User: The target is a GAF domain-containing protein from Phyllobacteriaceae: MERLEYPAVLGFAAAGAHDALFALLAERLKASVGFELLTVLVADPSERQLRRIFSTDETAYPLGLADKVEPSAWFEQLFTRREPIVANNRREIALWLPDYDGFEGTDLGSLLNCPIVAADRTIAILNLTDRPGQYGPEAPVRVAPETALCAMAVSTYLSGNENSRQD

The starting minibinder is: MKFTEEELKFFREQLKKSPDFSVEVFVPKDDPEAYRRVSEEIKEVLEQVYLAIAAEKKPRDEDGEYVGFRISAKLD

Structure prediction before any mutation:
């Protein structure tokens, strides 16, 4: 029961409940597998639009509407198979994202993409990025408890958004 | 950190708009200890907020490197 730390419960009032849960998520993941960048993207029901709702580097990766989703090995893995992606160097990243240039000018070279699956659909992607060699095949299982926390945070965001279909 | 009764009420009111959800979690096929450890850790997280937690294996293709399991949670 006492294994989670929340930044501050009163932070819910200042930052909203989902922001406090995402901040706790980032603290836990920094202490465990590590990351240089953590973002969370929410997918609309059509799976054609992604929205970044959390970022540990809002200057480089601001919140808001991300690019449209195109058919790709990346999309197939995360949305059709609903399995994680682990890539440990830029060559492996290019197998999933051939034209991706978001790491240009950085020392980033590994990624972990975890699909957040609810109601048999990927509703969000938890993304960690770091220097090469940071994430091995065990990384998805090491962060699996945090995907549940991420699902709670995303559910809180969706419940507060009037685009929810259950209103 | 423990949640107070007031904090739990706040969380539950925020989550009532999505009262039931499940998350699919993946562990390596050849690591049964990972399944047990991960499911226990997730239940510890969810038990602070949700009243009913269940886990079940989800059928998957034999070609994948991971086995999925579903953790389901209800507020009441």

Where do they meet?

Reply: The site centres on a target helix bearing Ala144, Ala148, Ala151 and Met152. Around it lie another helix with Ala17 and Leu21, a strand at Val117, and loops carrying Pro84 and Asp120. All structures and binding effects here are computed and would need confirming by experiment.

User: The starting design is our template, and changes always refer to the binder. Glu6, in its first helix, has no steady target contact. How is predicted binding affected by Glu6Ser?

Reply: It isn't, really. Serine makes no lasting contact either, and the template stays.

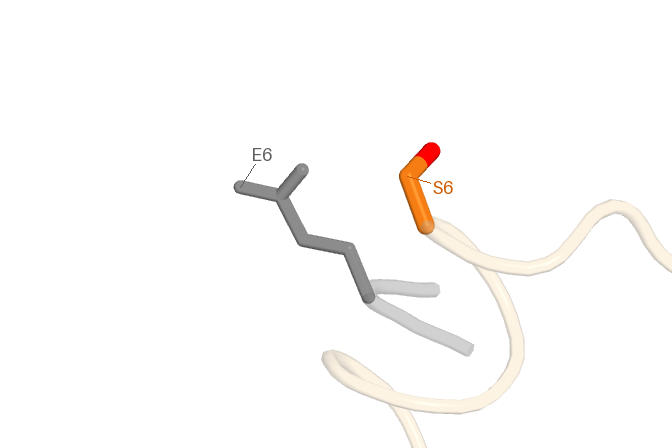
Glu6Ser with the old binder laid onto the new pose, old side chain gray and new orange; target residues, blue in these close-ups, are too distant to appear. The close-ups each come from a single predicted structure, whose polar contacts are dashed; the text goes by what most predictions agree on, which may be fewer bonds.

User: In the binder's first strand, Val23 rests on target Ala148 and Ala151, and Phe26 on Arg82, Glu83 and Pro84. Is Val23Tyr/Phe26Trp something I'd regret ordering?

Reply: No, predicted binding improves, and this becomes the template. Tyr23 keeps both alanine contacts, adds packing on Thr147, and hydrogen-bonds to Thr147 and the Ala148 backbone. Trp26 lies against target Pro84 and Pro115. Small alanines plausibly leave room for a ring, and prolines stack well with aromatics, but neither change can be credited alone.

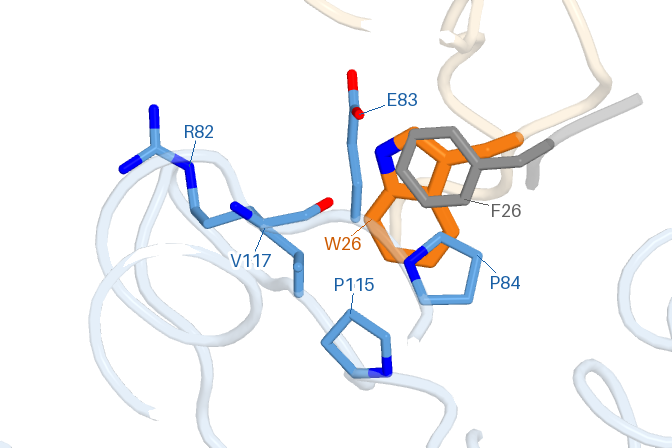
Phe26Trp beside target Arg82, Glu83, Pro84, Pro115 and Val117.

User: Phe21, in the same strand, covers target Ala151, Met152 and Ser155. Is the Phe21Gln variant predicted to be the better binder?

Reply: No, it is predicted to be far worse. Glutamine only grazes Ser155, and the pose shifts. A polar amide probably cannot replace a ring on this largely nonpolar patch.

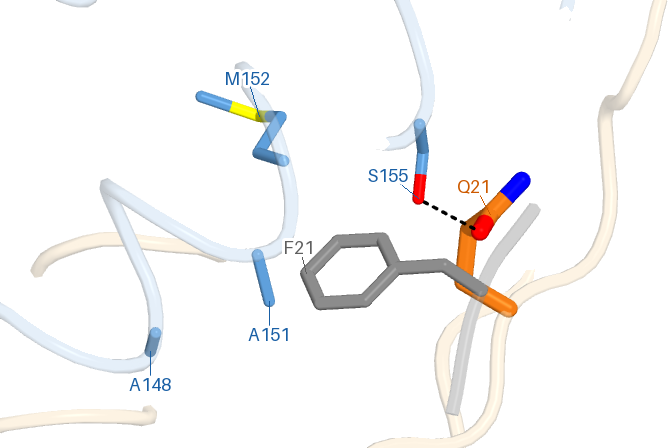
Phe21Gln with target Ala148, Ala151, Met152 and Ser155.

User: Back on the template, Phe21 covers that patch, while Val27, further along the strand, has no consistent contact. Does Phe21Arg/Val27Met weaken or strengthen binding?

Reply: It weakens predicted binding greatly, leaving no reliable pose. Putting a charge on the nonpolar patch could be costly, although Val27Met may contribute.

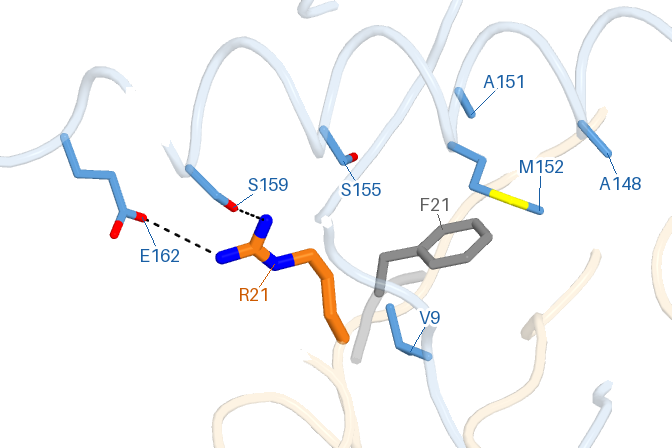
Phe21Arg near target Ala151, Met152 and Ser155.

User: In this template, Glu6 just brushes target Tyr6. Might Glu6Lys be expected to bind more poorly?

Reply: No, binding is expected to be similar, so the template stands. Lysine finds no steady partner, and the tolerated charge reversal suggests that no important charge pairing is involved.

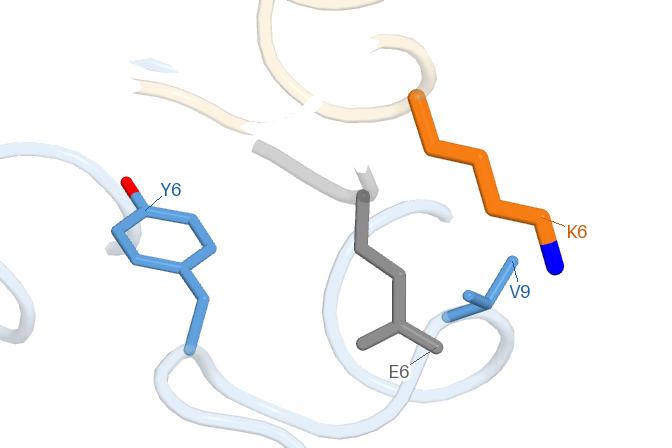
Glu6Lys near target Tyr6 and Val9.

User: Pro19, in the loop before the binder's first strand, lightly touches target Ser155 and Ser159. Is Pro19Phe a neutral change?

Reply: No, it is predicted to be very detrimental, with no trustworthy placement of the binder. Such light contacts hardly explain that. Proline restricts the backbone, so it may set up the loop that leads to Phe21.

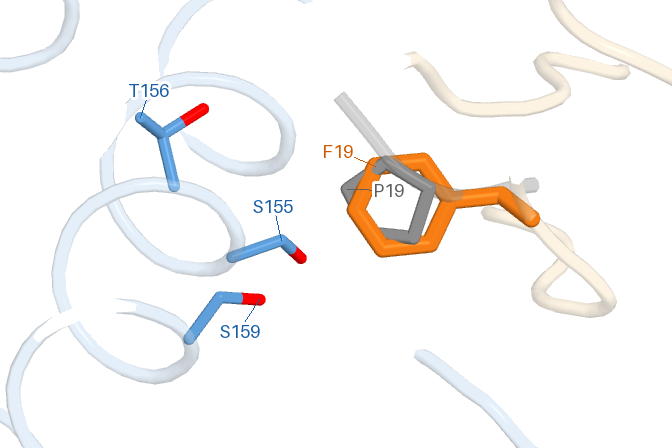
Pro19Phe near target Ser155, Thr156 and Ser159.

User: Pro19 skims those serines, and Ile42, in the binder's second helix, sits on target Ala144 and Ala148. How is binding affected by Pro19Leu/Ile42Arg?

Reply: Very negatively, in the prediction, and the pose becomes uncertain. Losing proline again could be enough, but a long, charged arginine also seems ill suited to two alanines. Their effects cannot be separated.

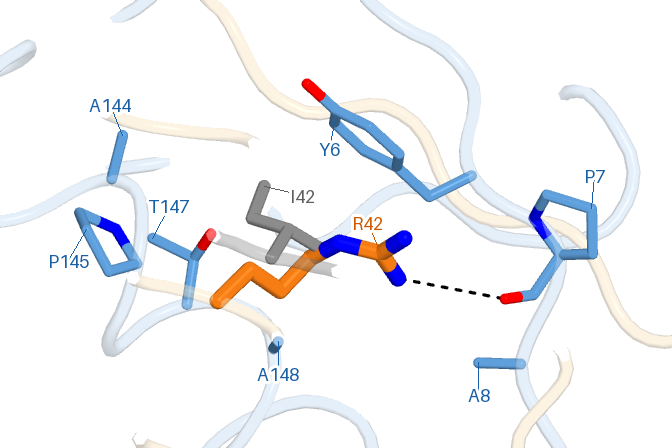
Ile42Arg with target residues including Ala144, Pro145 and Ala148.

User: The binder's Glu24 packs against target Val117 and shares a backbone hydrogen bond with it, but sits near the similarly charged Asp120. Tyr50, in a binder loop, touches target Met152. Would I regret ordering Glu24Lys/Tyr50Leu?

Reply: Probably; predicted binding gets much worse, and no convincing pose emerges. Lysine might seem a natural partner for Asp120, yet any benefit is invisible here. Either disturbing the strand pairing or removing a ring from Met152 could be responsible.

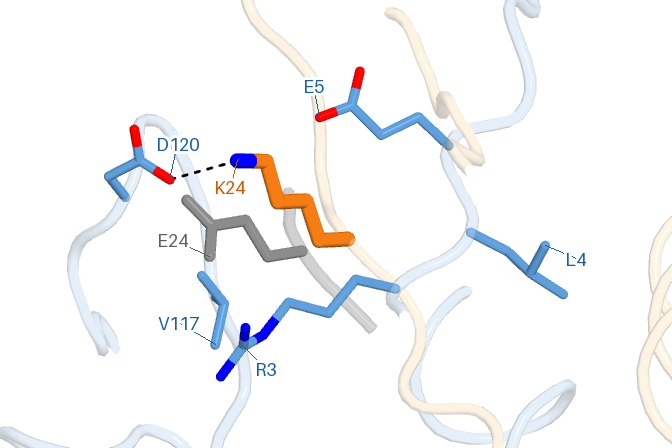
Glu24Lys with target residues including Val117 and Asp120.

User: Phe11, in the binder's first helix, leans on target Leu21 and Leu24. Is Phe11Gln predicted to be the better binder?

Reply: No, it is predicted to be much worse. Glutamine holds no steady contact, and the binder also loses Phe10's contact with target Ala20 and Tyr23's with Thr147. The leucines probably need a hydrophobic partner, which may steady other parts of the interface too.

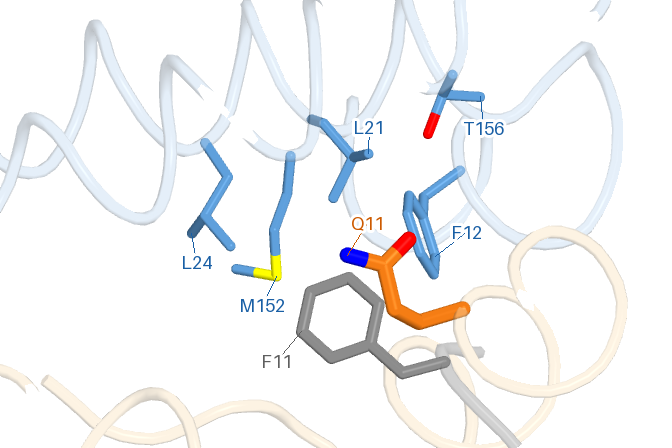
Phe11Gln with target residues including Leu21, Leu24 and Met152.

User: Glu6 has only its faint contact with target Tyr6, and Lys17, in a binder loop, has no regular partner. Does Glu6Met/Lys17Gln weaken or strengthen binding?

Reply: Neither; predicted binding is steady, and the template is kept. Neither new side chain engages the target consistently. Elsewhere, the binder's Met1 and Val45 gain contact with target Pro145, while a Tyr23 hydrogen bond to Thr147 disappears.

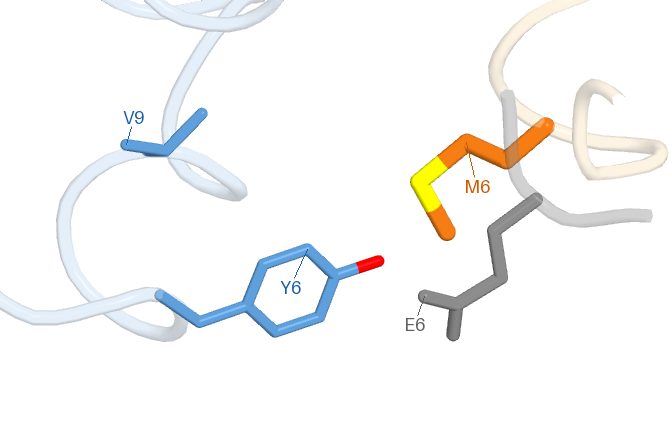
Glu6Met near target Tyr6 and Val9.

User: Phe21 covers target Ala151, Met152 and Ser155, while Tyr23 packs and hydrogen-bonds around Thr147, Ala148 and Ala151. Might Phe21Met/Tyr23Val be expected to bind more poorly?

Reply: Yes, poorer binding is expected. Met21 retains Ala151 and Met152 but loses Ser155. Val23 touches Thr147 and Ala148, without tyrosine's hydrogen bonds. The decline is milder than with Phe21Gln, which suggests that staying hydrophobic preserves part of the fit, though the two changes are not separated.

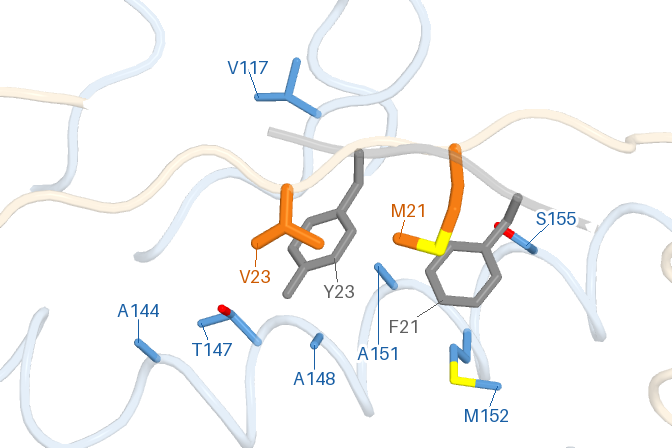
Phe21Met/Tyr23Val with target residues including Thr147, Ala148, Ala151 and Met152.

User: The template's Trp26 lies against target Pro84 and Pro115. Is Trp26Ser neutral for binding?

Reply: No, the predicted harm is large, and the binder has no dependable pose. Serine offers almost none of the flat surface that tryptophan, or the original phenylalanine, can lay against Pro84.

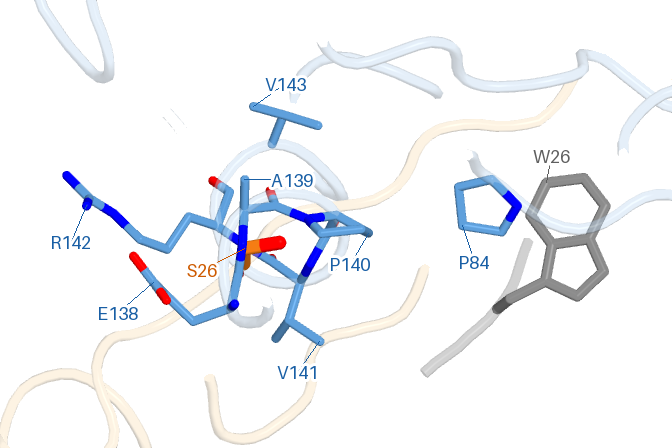
Trp26Ser laid onto the earlier design's pose, with target residues including Pro84, Pro140 and Val141.

User: Returning to Phe11 and its contacts with target Leu21 and Leu24, how is binding affected by Phe11Ser?

Reply: Predicted binding falls sharply, and the placement is no longer reliable. Serine and glutamine differ in size but are both polar, so losing the large hydrophobic ring is the likely common cause.

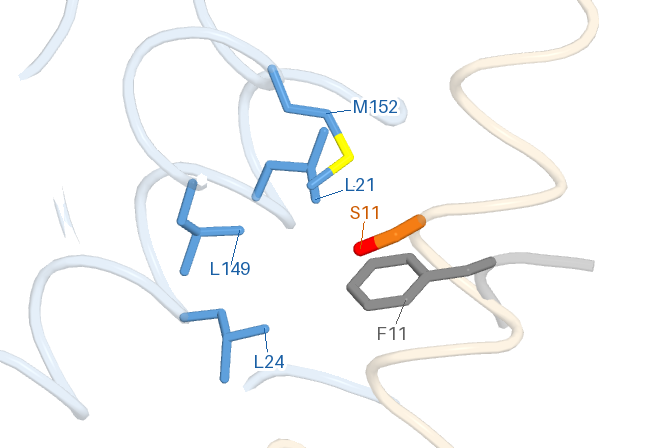
Phe11Ser laid onto the earlier design's pose, with target Leu21, Leu24, Leu149 and Met152.

User: Leu46, in the binder's second helix, contacts target Ala148. Is Leu46Met an order I'd regret?

Reply: Not really; predicted binding is about unchanged. Methionine keeps Ala148 and reaches target Met152, while a few contacts elsewhere come and go. A similarly sized hydrophobic side chain apparently serves equally well, and the template keeps leucine.

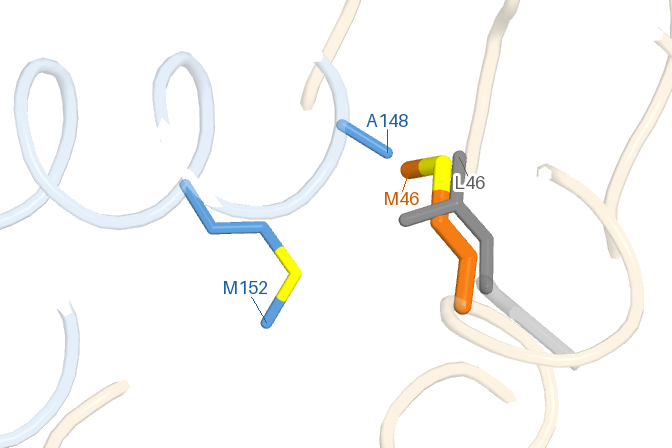
Leu46Met against target Ala148 and Met152.

User: In the binder's second strand, Arg60 only grazes target Arg81, and Asp61 has no stable contact. Is Arg60Lys/Asp61Leu predicted to be the better binder?

Reply: No, it is predicted to be far worse, with an uncertain pose. The template's contacts don't account for this. In the starting design, these residues form salt bridges with target Glu83 and Arg81 respectively, so charge balance might matter, as might the binder's own fold.

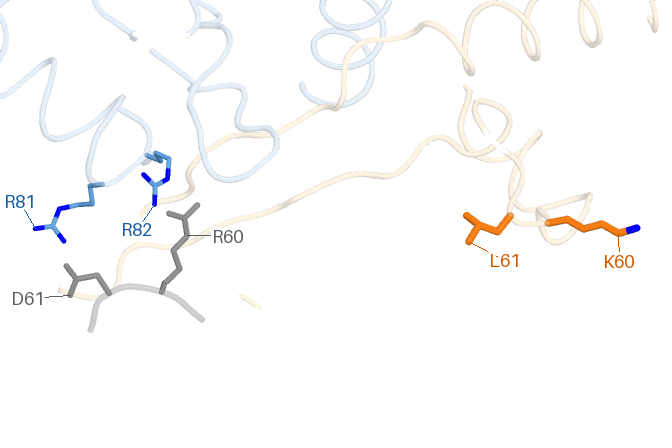
Arg60Lys/Asp61Leu laid onto the earlier design's pose, near target Arg81 and Arg82.

User: With Phe21 sitting on target Ala151, Met152 and Ser155, does Phe21Tyr weaken or strengthen binding?

Reply: It weakens it substantially in the prediction. Tyrosine touches Ala151 and hydrogen-bonds to its backbone, but no longer packs on Met152 or Ser155. Accommodating the hydroxyl may displace the ring. As with glutamine and arginine, a polar group seems unwelcome here, even when it finds a hydrogen bond.

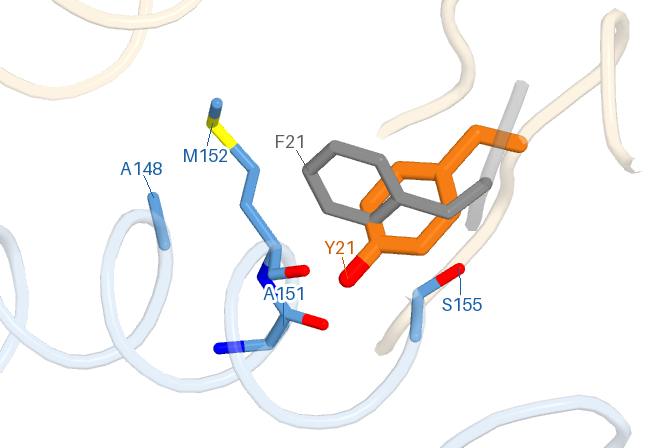
Phe21Tyr with target Ala148, Ala151, Met152 and Ser155.

User: Pro28, at the end of the binder's first strand, rests on target Val141. Might Pro28Met be expected to bind more poorly?

Reply: Yes, weaker binding is expected. Methionine only skims target Pro137 and Val141. The compact, rigid proline probably fits more closely than a long, flexible side chain.

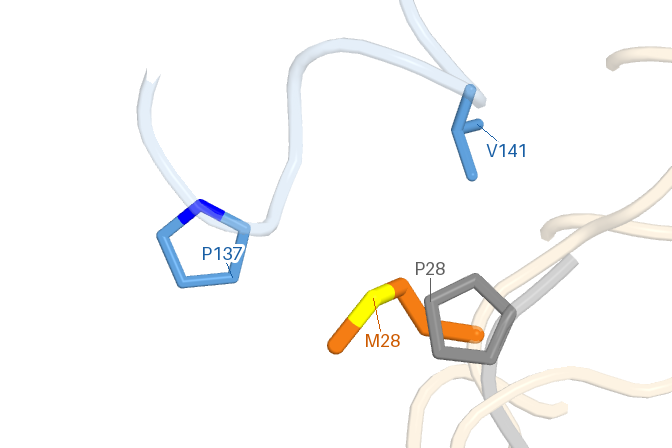
Pro28Met near target Pro137 and Val141.

User: The template carrying Tyr23 and Trp26 still has Glu6 brushing target Tyr6. Is Glu6Ser neutral in this setting?

Reply: No, it brings a large predicted improvement and becomes the template. Ser6 itself has no steady contact. Elsewhere, the binder's Ser22 gains a hydrogen bond to the target's Ala119 backbone, Tyr23 reaches Ile116, and Met1 reaches Pro145. Some contacts are lost, including Trp26's with Pro115.

These shifts don't clearly explain the gain. The same change makes little difference in the first round, and removing the negative charge with lysine or methionine gives no comparable benefit, so any effect is probably indirect and dependent on the surrounding design.

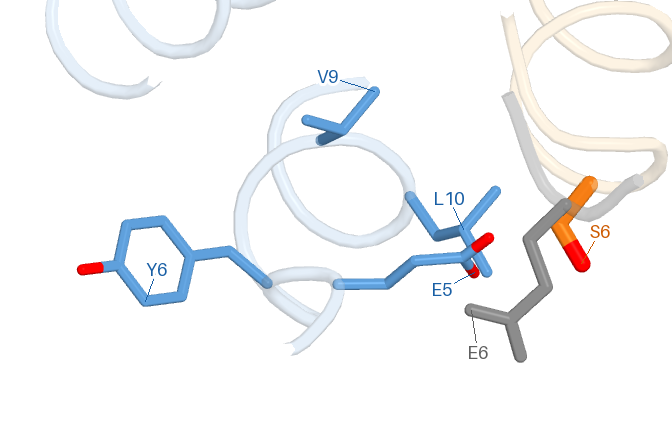
Glu6Ser near target Glu5, Tyr6, Val9 and Leu10.

User: Which design comes out best overall?

Reply: Glu6Ser/Val23Tyr/Phe26Trp, which is predicted to bind far better than the start and has a confidently modelled interface. Its sequence is: MKFTESELKFFREQLKKSPDFSYEVWVPKDDPEAYRRVSEEIKEVLEQVYLAIAAEKKPRDEDGEYVGFRISAKLD

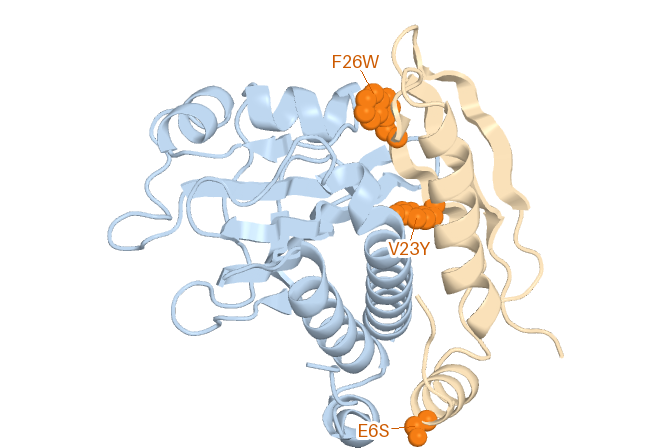
The whole final complex, with the target pale blue, the binder pale orange and the side chains changed from the start as orange spheres.

User: So what does this target want from a binder?

Reply: The predictions favor broad hydrophobic coverage. That means phenylalanine at binder position 11 against target Leu21 and Leu24, phenylalanine at 21 on the patch around Ala151 to Ser155, and a large aromatic at 26 against Pro84. Tyrosine at 23 offers both packing and hydrogen bonding near Thr147, though its benefit is seen only together with Trp26.

The favored designs also keep prolines at 19 and 28, the backbone pairing of Glu24 with target Val117, and hydrophobic side chains at 42 and 46 facing the target's alanines, with leucine or methionine acceptable at 46. Position 6 tolerates varied chemistry, with serine favored alongside Tyr23 and Trp26.

The predictions argue against polar replacements at 11, 21 and 26, even a single added hydroxyl at 21. They also counsel care with Glu24, Ile42, Tyr50, Arg60 and Asp61, where paired changes fare badly and the individual causes remain unresolved.